User: The target is a domain of the bovine cation-independent mannose-6-phosphate receptor: LLCGVSDGKQRFDLSALARHSELEQNWEAVDGSQREAEKKHFFINICHRVLQTGQARGCPEDAAVCAVDKNGSKNLGRFISSPTREKGNIQLSYSDGDECGGGQKIITNITLMCKPGDLESAPVLTTSRADGCFYEFEWRTAAACVL

The starting antibody Fv is: VH: QVQLVQSGAEVKKPGASVKVSCKAFGYTFTDYYLHWVRQAPGQGLEWVGWINPNSGGTNYAQKFKGRVTMTRDTSISTAYMELSRLRSDDTAVYYCARDEGYSYGFFDYWGQGTMVTVSS VL: DIQMTQSPSSVSASVGDRVTIACRASQSISSYLNWYQQRPGKAPQLLIYAASSLQSGVPSRFSGSGSGTDFTLTINSLQPEDFATYYCQQSYRIPYTFGGGTKLEIK

The two are predicted to dock like this:
């Protein structure tokens, strides 16, 4: 598996966003559309499973995105596919998450968009499908810029 | 009021198994993780593992994997810890403790403890 | 595993004294550090969570501070009921680990 993509002439590398050491922290997002007591917290890694530290300690070992709430944790997808180019952006699709009904498994897409000079940004939840089977994040970051 | 009530003291021989119970009162049993922590006589505290009572999912400290099984019965709000192939160095007070449930991993309520003595 | 080192292992003090107990983690644990009090023959009781947050019902003479690797529990104006053993505990990653304890004795 690669943590980058090439479209022949341009090359992209997301490895700067990967968190490997227990001295680092997962990327985080919150579903701000919920009341505080019912909020989901999302722990996200790039090209790597989430670190099982702090609030992510109960996450499944192989999750690349994990949702945590008062009832436990869920695997929202695994890093089993390399990033791709999508409409001028970079898409990372995490699949084979927990079952979510009807024989389906949860998928999470992260769309990374180049924003030169901004390495302090964070992913933002943009889609949480009502059946619980699909999640989408957007992320504007210098890490998504061409090398 | 939140209360965790454990089963009584046990005396066992090396090689046997022990099963300790922990019954929860005063809160929704399935909303909070339960942890097991032991304390050998005159010694400090050692984490054994946790169970999520809602799902039945568990996680054990590596030194206990293969010898410990944590279960629960949600109909009676009771968690169990079974430790097999007992050794003399398993002699300890075993506590159940409630995790606040949202990943800070602090134990806000503890059972009274169950003394397990392993002697030949 | 993350090793937690407490110092001192014991301390003698008088009612009214101020006591400071140190806890050091073998690697950074951010603020995932909790403090417990254990009286003889009793289960531990939570005092401080998240390094500095006082648990409900705990007197304000207890306070915690620190982040990263170095943490402190402070007890101002000791009372007779404070003579006990104190443990720190990291909740950063499993296995959760405890310090060796600090026994606080009356002088």
């Amino acid at each position: 598996l690669l943590c980058g993509v090439s479209d022949g002439k341009q090359r992209f590398d997301l490895s700067a966003l990967a968190r490997h050491s227990e001295l680092e922290q997962n990327w985080e997002a919150v579903d701000g559309s919920q009341r505080e007591a019912e909020k989901k917290h999302f722990f996200i890694n790039i090209c790597h499973r989430v670190l099982q530290t702090g609030q992510a300690r109960g996450c499944p070992e192989d999750a690349a995105v994990c949702a945590v709430d008062k009832n436990g944790s869920k695997n929202l997808g695994r890093f089993i596919s390399s990033p791709t180019r999508e409409k001028g952006n970079i898409q990372l699709s995490y699949s084979d998450g927990d079952e979510c009904g009807g024989g389906q498994k949860i998928i999470t897409n992260i769309t990374l968009m180049c924003k030169p000079g901004d390495l302090e940004s964070a992913p933002v939840l943009t889609t949480s499908r009502a059946d619980g089977c699909f999640y989408e994040f957007e992320w504007r970051t210098a890490a998504a810029c061409v090398l | 009021q939140v209360q965790l009530v454990q089963s009584g003291a046990e005396v066992k021989k090396p090689g046997a198994s022990v099963k300790v119970s922990c019954k929860a009162f005063g809160y929704t049993f399935t909303d909070y993780y339960l942890h097991w922590v032991r304390q050998a006589p005159g010694q400090g505290l050692e984490w054994v593992g946790w169970i999520n009572p809602n799902s039945g999912g568990t996680n054990y400290a590596q030194k206990f994997k293969g010898r410990v099984t944590m279960t629960r019965d949600t109909s009676i709000s009771t968690a169990y810890m079974e430790l097999s192939r007992l050794r003399s160095d398993d002699t300890a007070v075993y506590y159940c403790a409630r995790d606040e449930g949202y990943s800070y991993g602090f134990f806000d309520y503890w059972g009274q403890g169950t003394m397990v003595t392993v002697s030949s | 595993d993350i090793q937690m080192t407490q110092s001192p292992s014991s301390v003698s003090a008088s009612v009214g004294d101020r006591v400071t107990i140190a806890c050091r983690a073998s690697q950074s644990i951010s603020s995932y550090l909790n403090w417990y009090q254990q009286r003889p023959g009793k289960a531990p009781q939570l005092l401080i969570y998240a390094a500095s947050s006082l648990q409900s019902g705990v007197p304000s003479r207890f306070s915690g501070s620190g982040s990263g690797t170095d943490f402190t529990l402070t007890i101002n104006s000791l009372q007779p009921e404070d003579f006990a053993t104190y443990y720190c505990q990291q909740s950063y990653r499993i296995p959760y680990t405890f310090g060796g304890g600090t026994k606080l004795e009356i002088k």

Advisor: All structures and outcomes here are model predictions, untested by experiment.

User: Numbering each chain sequentially, if we swap in heavy-chain G57Y + light-chain S91D, does the binder hold on any differently?

Advisor: Not really; predicted binding is just as poor. Neither the start nor this variant, with its CDR-H2 ring and CDR-L3 acid, docks convincingly. The start remains the parent.

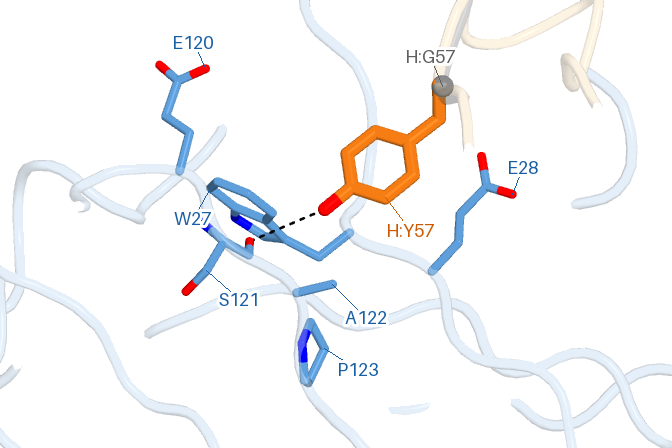
Heavy-chain G57Y, old binder overlaid on the new pose, with the old residue gray, the new orange, and target W27, E28 and E120 blue. Only one of the repeated predictions is pictured each time, with dashes for its possible hydrogen bonds; the text goes by what most predictions agree on, which may be fewer bonds.

User: Does heavy-chain Y102W strengthen or weaken the complex?

Advisor: Neither, by prediction. A larger aromatic in CDR-H3 still gives no reliable binding mode, so the parent stays.

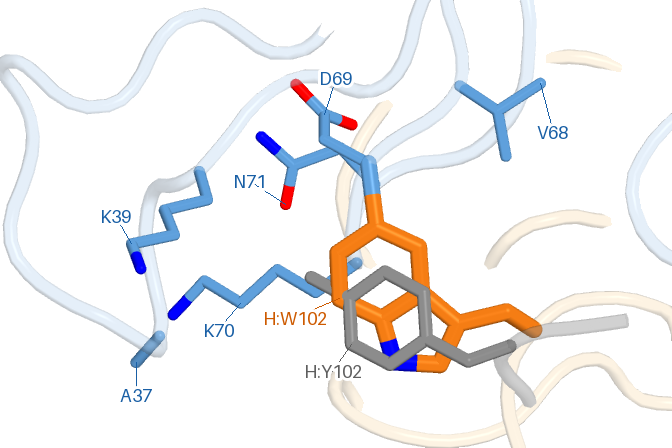
Heavy-chain Y102W with target V68, D69 and K70.

User: Would you keep heavy-chain D31G + Y104E or drop it?

Advisor: Either way, expected binding stays poor. Removing a CDR-H1 acid and adding one in CDR-H3 leaves the placement uncertain, and neither swap carries forward.

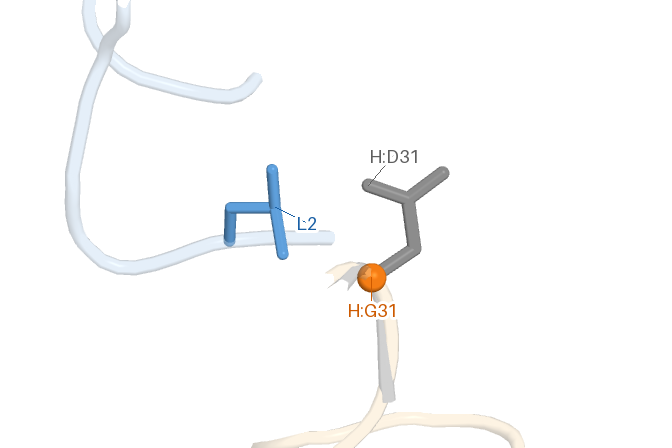
Heavy-chain D31G with target L2, old binder overlaid on the new pose.

User: With heavy-chain G101P, does the binder hold on differently?

Advisor: Yes, it is predicted to hold far better. The antibody now has a defined position, with this CDR-H3 proline against target K70 and G72. Proline adds nonpolar surface and restricts the backbone, and either could help it fit that target loop. This becomes the parent.

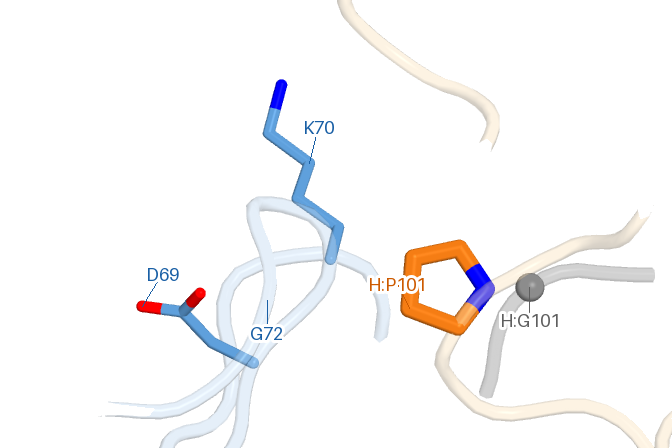
Heavy-chain G101P with target D69, K70 and G72.

User: Does heavy-chain P101G + light-chain Y96W strengthen or weaken the complex?

Advisor: It greatly weakens the modelled complex. In the parent, the proline touches target K70 and G72, while light-chain Y96 in CDR-L3 lies against target R57 and hydrogen-bonds to it. The variant has no trustworthy pose. Losing the tyrosine hydroxyl may compound the return to glycine, but this round cannot separate them.

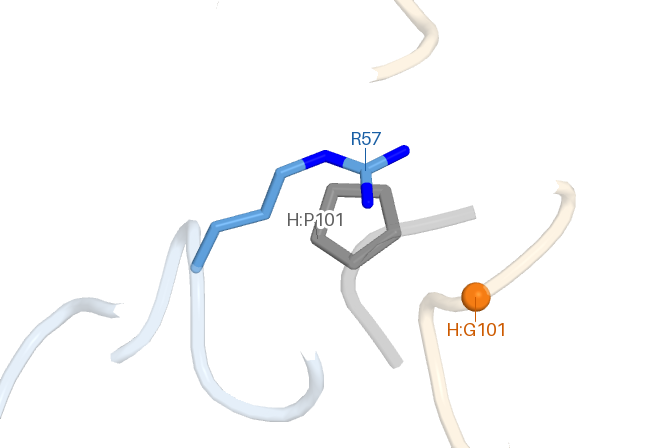
Heavy-chain P101G with target R57, old binder overlaid on the new pose.

User: Would you keep or drop heavy-chain G57R + P101G?

Advisor: Drop it; predicted binding suffers badly and docking becomes uncertain. Heavy-chain G57 has no lasting contact to lose, so removing the proline from the target's K70 loop seems the likelier cause.

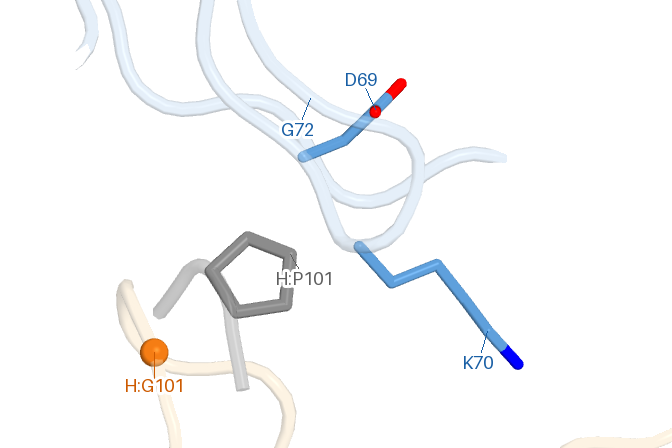
Heavy-chain P101G with target D69, K70 and G72.

User: Does heavy-chain P101G + Y102W + F106Y change the binder's hold?

Advisor: Yes, the predicted hold is far weaker, with no settled pose. In the parent, heavy-chain Y102 rests on target V68, D69 and K70, while heavy-chain F106 makes no steady contact. The aromatic swaps may contribute, but the restored glycine is common to all these setbacks.

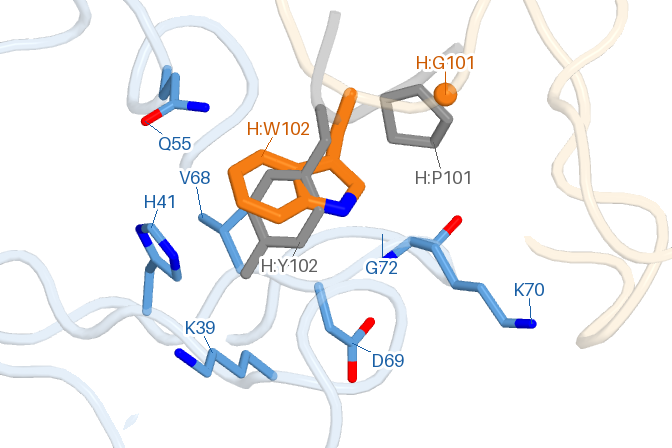
Heavy-chain P101G + Y102W with target V68, D69, K70 and G72.

User: Does heavy-chain D99E + P101W strengthen or weaken the complex?

Advisor: It greatly strengthens the computed complex and becomes the parent. Where proline meets target K70 and G72, tryptophan spreads across target A37, H41, V68, D69 and K70. The longer acid keeps the salt bridge to target R57.

Nearby, heavy-chain D31 gains a salt bridge to target K70, heavy-chain N54 meets target N71, and heavy-chain N52 moves its hydrogen bond from the target's N71 backbone to K70's. Heavy-chain Y33 and Y102 release target G72 and V68, respectively. The broad ring plausibly fills this patch better, though neither swap is tested alone.

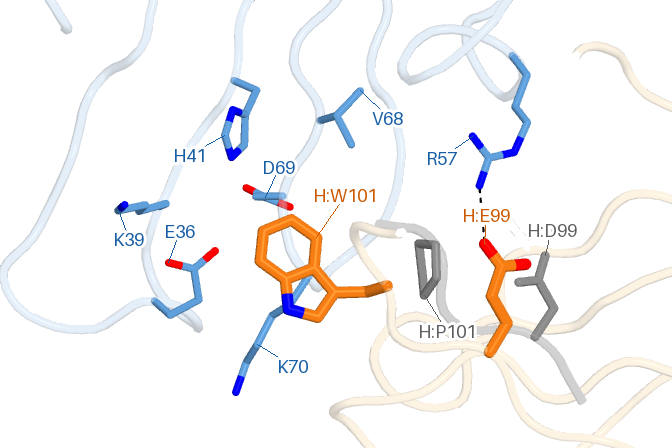
Heavy-chain D99E + P101W with target H41, R57, V68 and K70.

User: Would you keep heavy-chain E99D + W101G + light-chain Y32W?

Advisor: Drop it; expected binding falls sharply and no dependable pose remains. Glycine removes the broad CDR-H3 packing, and the acid facing target R57 shortens. The parent's light-chain Y32 also touches target G54 and hydrogen-bonds to target Q55, an arrangement tryptophan may not reproduce.

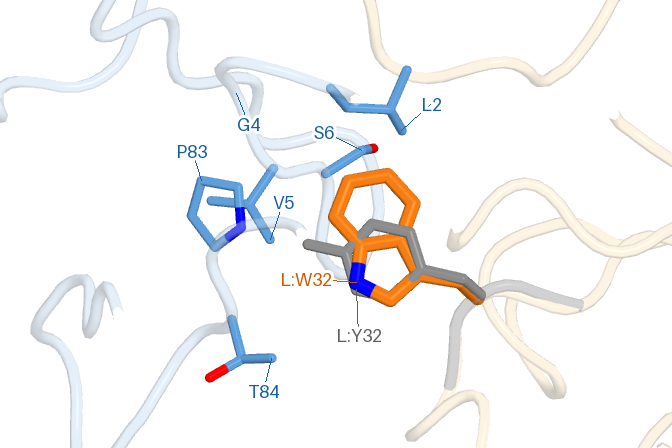
Light-chain Y32W with target L2, V5 and P83, old binder overlaid on the new pose.

User: With heavy-chain N59R + light-chain S30R, does it hold on differently?

Advisor: Yes, it holds better in the model. Neither original residue engages the target steadily. Now heavy-chain R59 in CDR-H2 hydrogen-bonds to the target's G58 backbone, and light-chain R30 in CDR-L1 lies against target Q25 and hydrogen-bonds to it. Arginine's length probably reaches partners that shorter side chains miss. Both swaps join the parent.

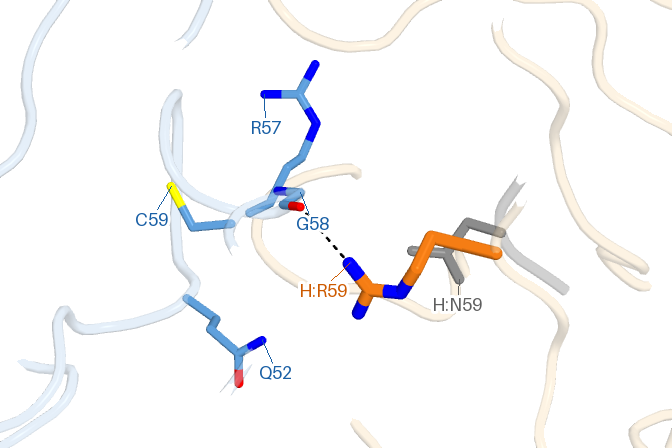
Heavy-chain N59R with target Q52, R57, G58 and C59.

User: Does light-chain S31N + Y92W + R93K strengthen or weaken the complex?

Advisor: Neither, by prediction, so the parent stays. Light-chain position 31 remains unengaged. Tryptophan preserves the contacts with target T53 and G54 but loses tyrosine's hydrogen bond to the target's E22 backbone, while lysine retains the salt bridge to that glutamate. Similar chemistry apparently does much the same job.

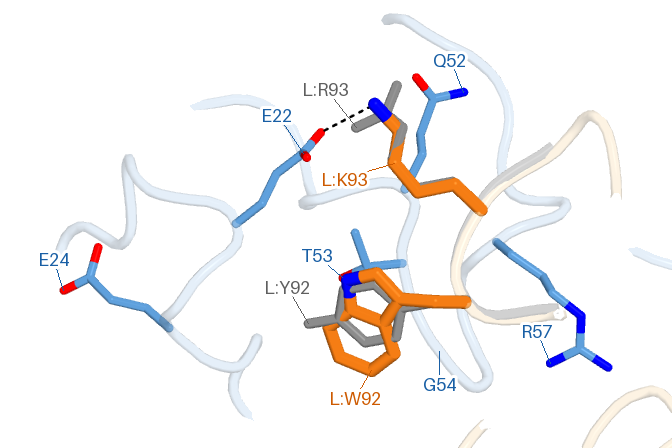
Light-chain Y92W + R93K with target E22, T53 and G54.

User: Would you keep or drop heavy-chain G57R + R59N + S103D?

Advisor: Drop it; computed binding is far worse, despite a salt bridge from the new arginine to target D98. Asparagine loses the bond to target G58. The backbone of heavy-chain S103 hydrogen-bonds to target Q55 and R57, whereas aspartate only grazes them, and CDR-H2 loses its bonds to the target's K70 backbone. Together, these losses seem to outweigh the added charge pair.

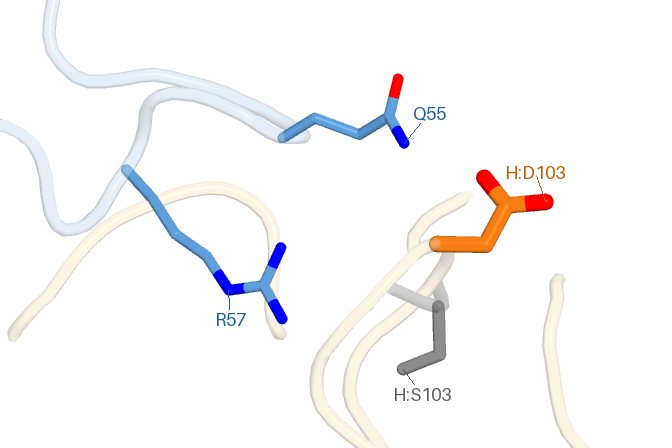
Heavy-chain S103D with target Q55 and R57.

User: If we swap in light-chain S28Y, does the hold change?

Advisor: Not really; it is predicted to be about the same. Serine only brushes target L23, while tyrosine lies against target E22 and L23. The contacts don't explain why that extra packing brings no gain. The parent stays.

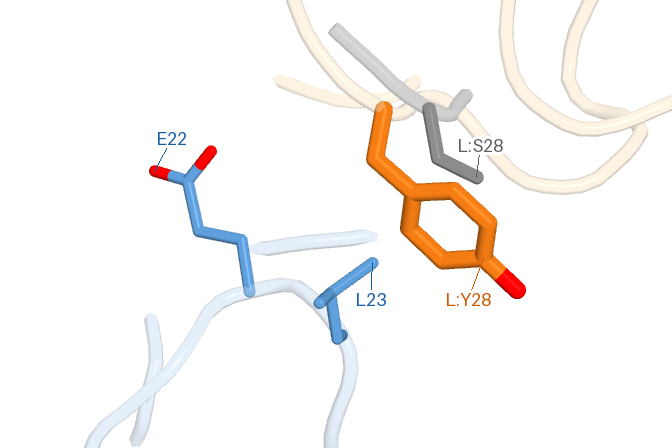
Light-chain S28Y with target E22 and L23.

User: Does heavy-chain K65Q + E100P + light-chain I94W strengthen or weaken the complex?

Advisor: It greatly weakens the predicted complex. Neither heavy-chain position, 65 in the framework or 100 in CDR-H3, steadily contacts the target before or after, and tryptophan touches target R57 as isoleucine does. Despite gains elsewhere, heavy-chain W50 leaves target G58, and heavy-chain N52 loses target K70 and N71. Proline may distort the loop, or the bulkier ring may displace its neighbours.

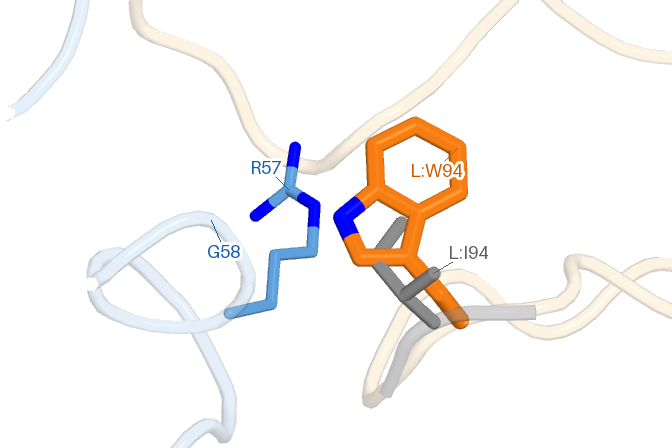
Light-chain I94W with target R57 and G58.

User: Would you keep or drop heavy-chain N54D + R59Y + E100P?

Advisor: Drop it; modelled binding suffers severely, and the antibody no longer docks reliably. In the parent, heavy-chain N54 and R59 hydrogen-bond to the target backbone at K70 and G58, respectively. Aspartate lacks asparagine's donor group, tyrosine may not match arginine's geometry, and proline again may distort CDR-H3. Any could be responsible.

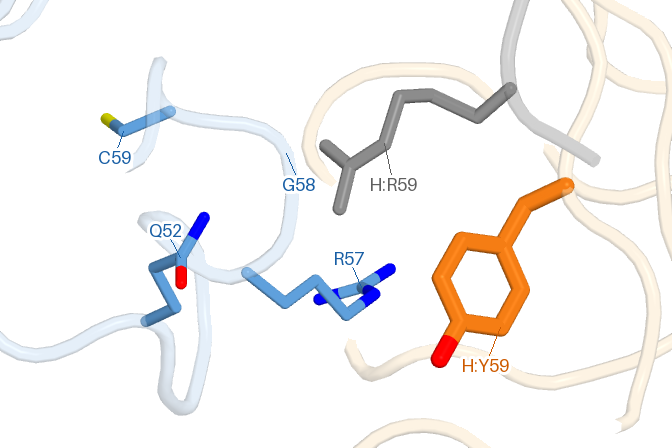
Heavy-chain R59Y with target Q52, R57, G58 and C59.

User: Which design comes out best, and what does this target want?

Advisor: The best carries heavy-chain N59R + D99E + G101W + light-chain S30R and is predicted to bind far better than the start: VH: QVQLVQSGAEVKKPGASVKVSCKAFGYTFTDYYLHWVRQAPGQGLEWVGWINPNSGGTRYAQKFKGRVTMTRDTSISTAYMELSRLRSDDTAVYYCAREEWYSYGFFDYWGQGTMVTVSS VL: DIQMTQSPSSVSASVGDRVTIACRASQSIRSYLNWYQQRPGKAPQLLIYAASSLQSGVPSRFSGSGSGTDFTLTINSLQPEDFATYYCQQSYRIPYTFGGGTKLEIK

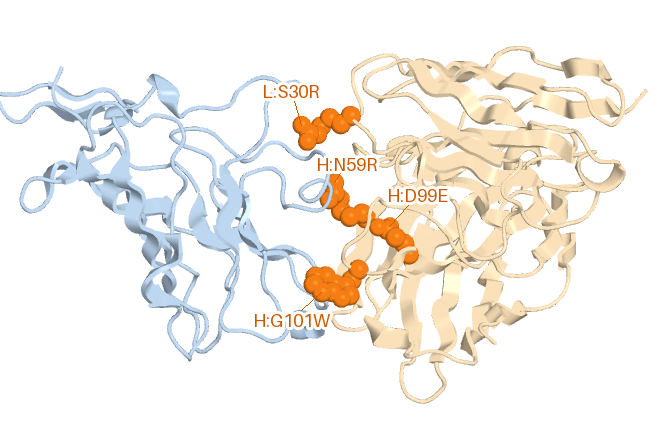
The final complex, target pale blue and binder pale orange, with side chains changed from the start as orange spheres.

The predictions favor a side chain at heavy-chain 101 that packs against the target's K70 loop, with tryptophan doing best alongside heavy-chain E99. Target R57 is held by that acid and by light-chain I94 and Y96. Target backbone hydrogen bonds come from polar heavy-chain N52, N54 and S55, while heavy-chain S103 and light-chain Y32 engage target Q55.

The long arginines at heavy-chain 59 and light-chain 30 are favored as a pair. Around target E22, T53 and G54, the model accepts tyrosine or tryptophan at light-chain 92 and arginine or lysine at light-chain 93.

Above all, the predictions argue against glycine at heavy-chain 101, which never accompanies a convincing pose. Proline at heavy-chain 100, aspartate at heavy-chain 54 or 103, and tryptophan at light-chain 94 are also suspect, though each appears only in combined swaps.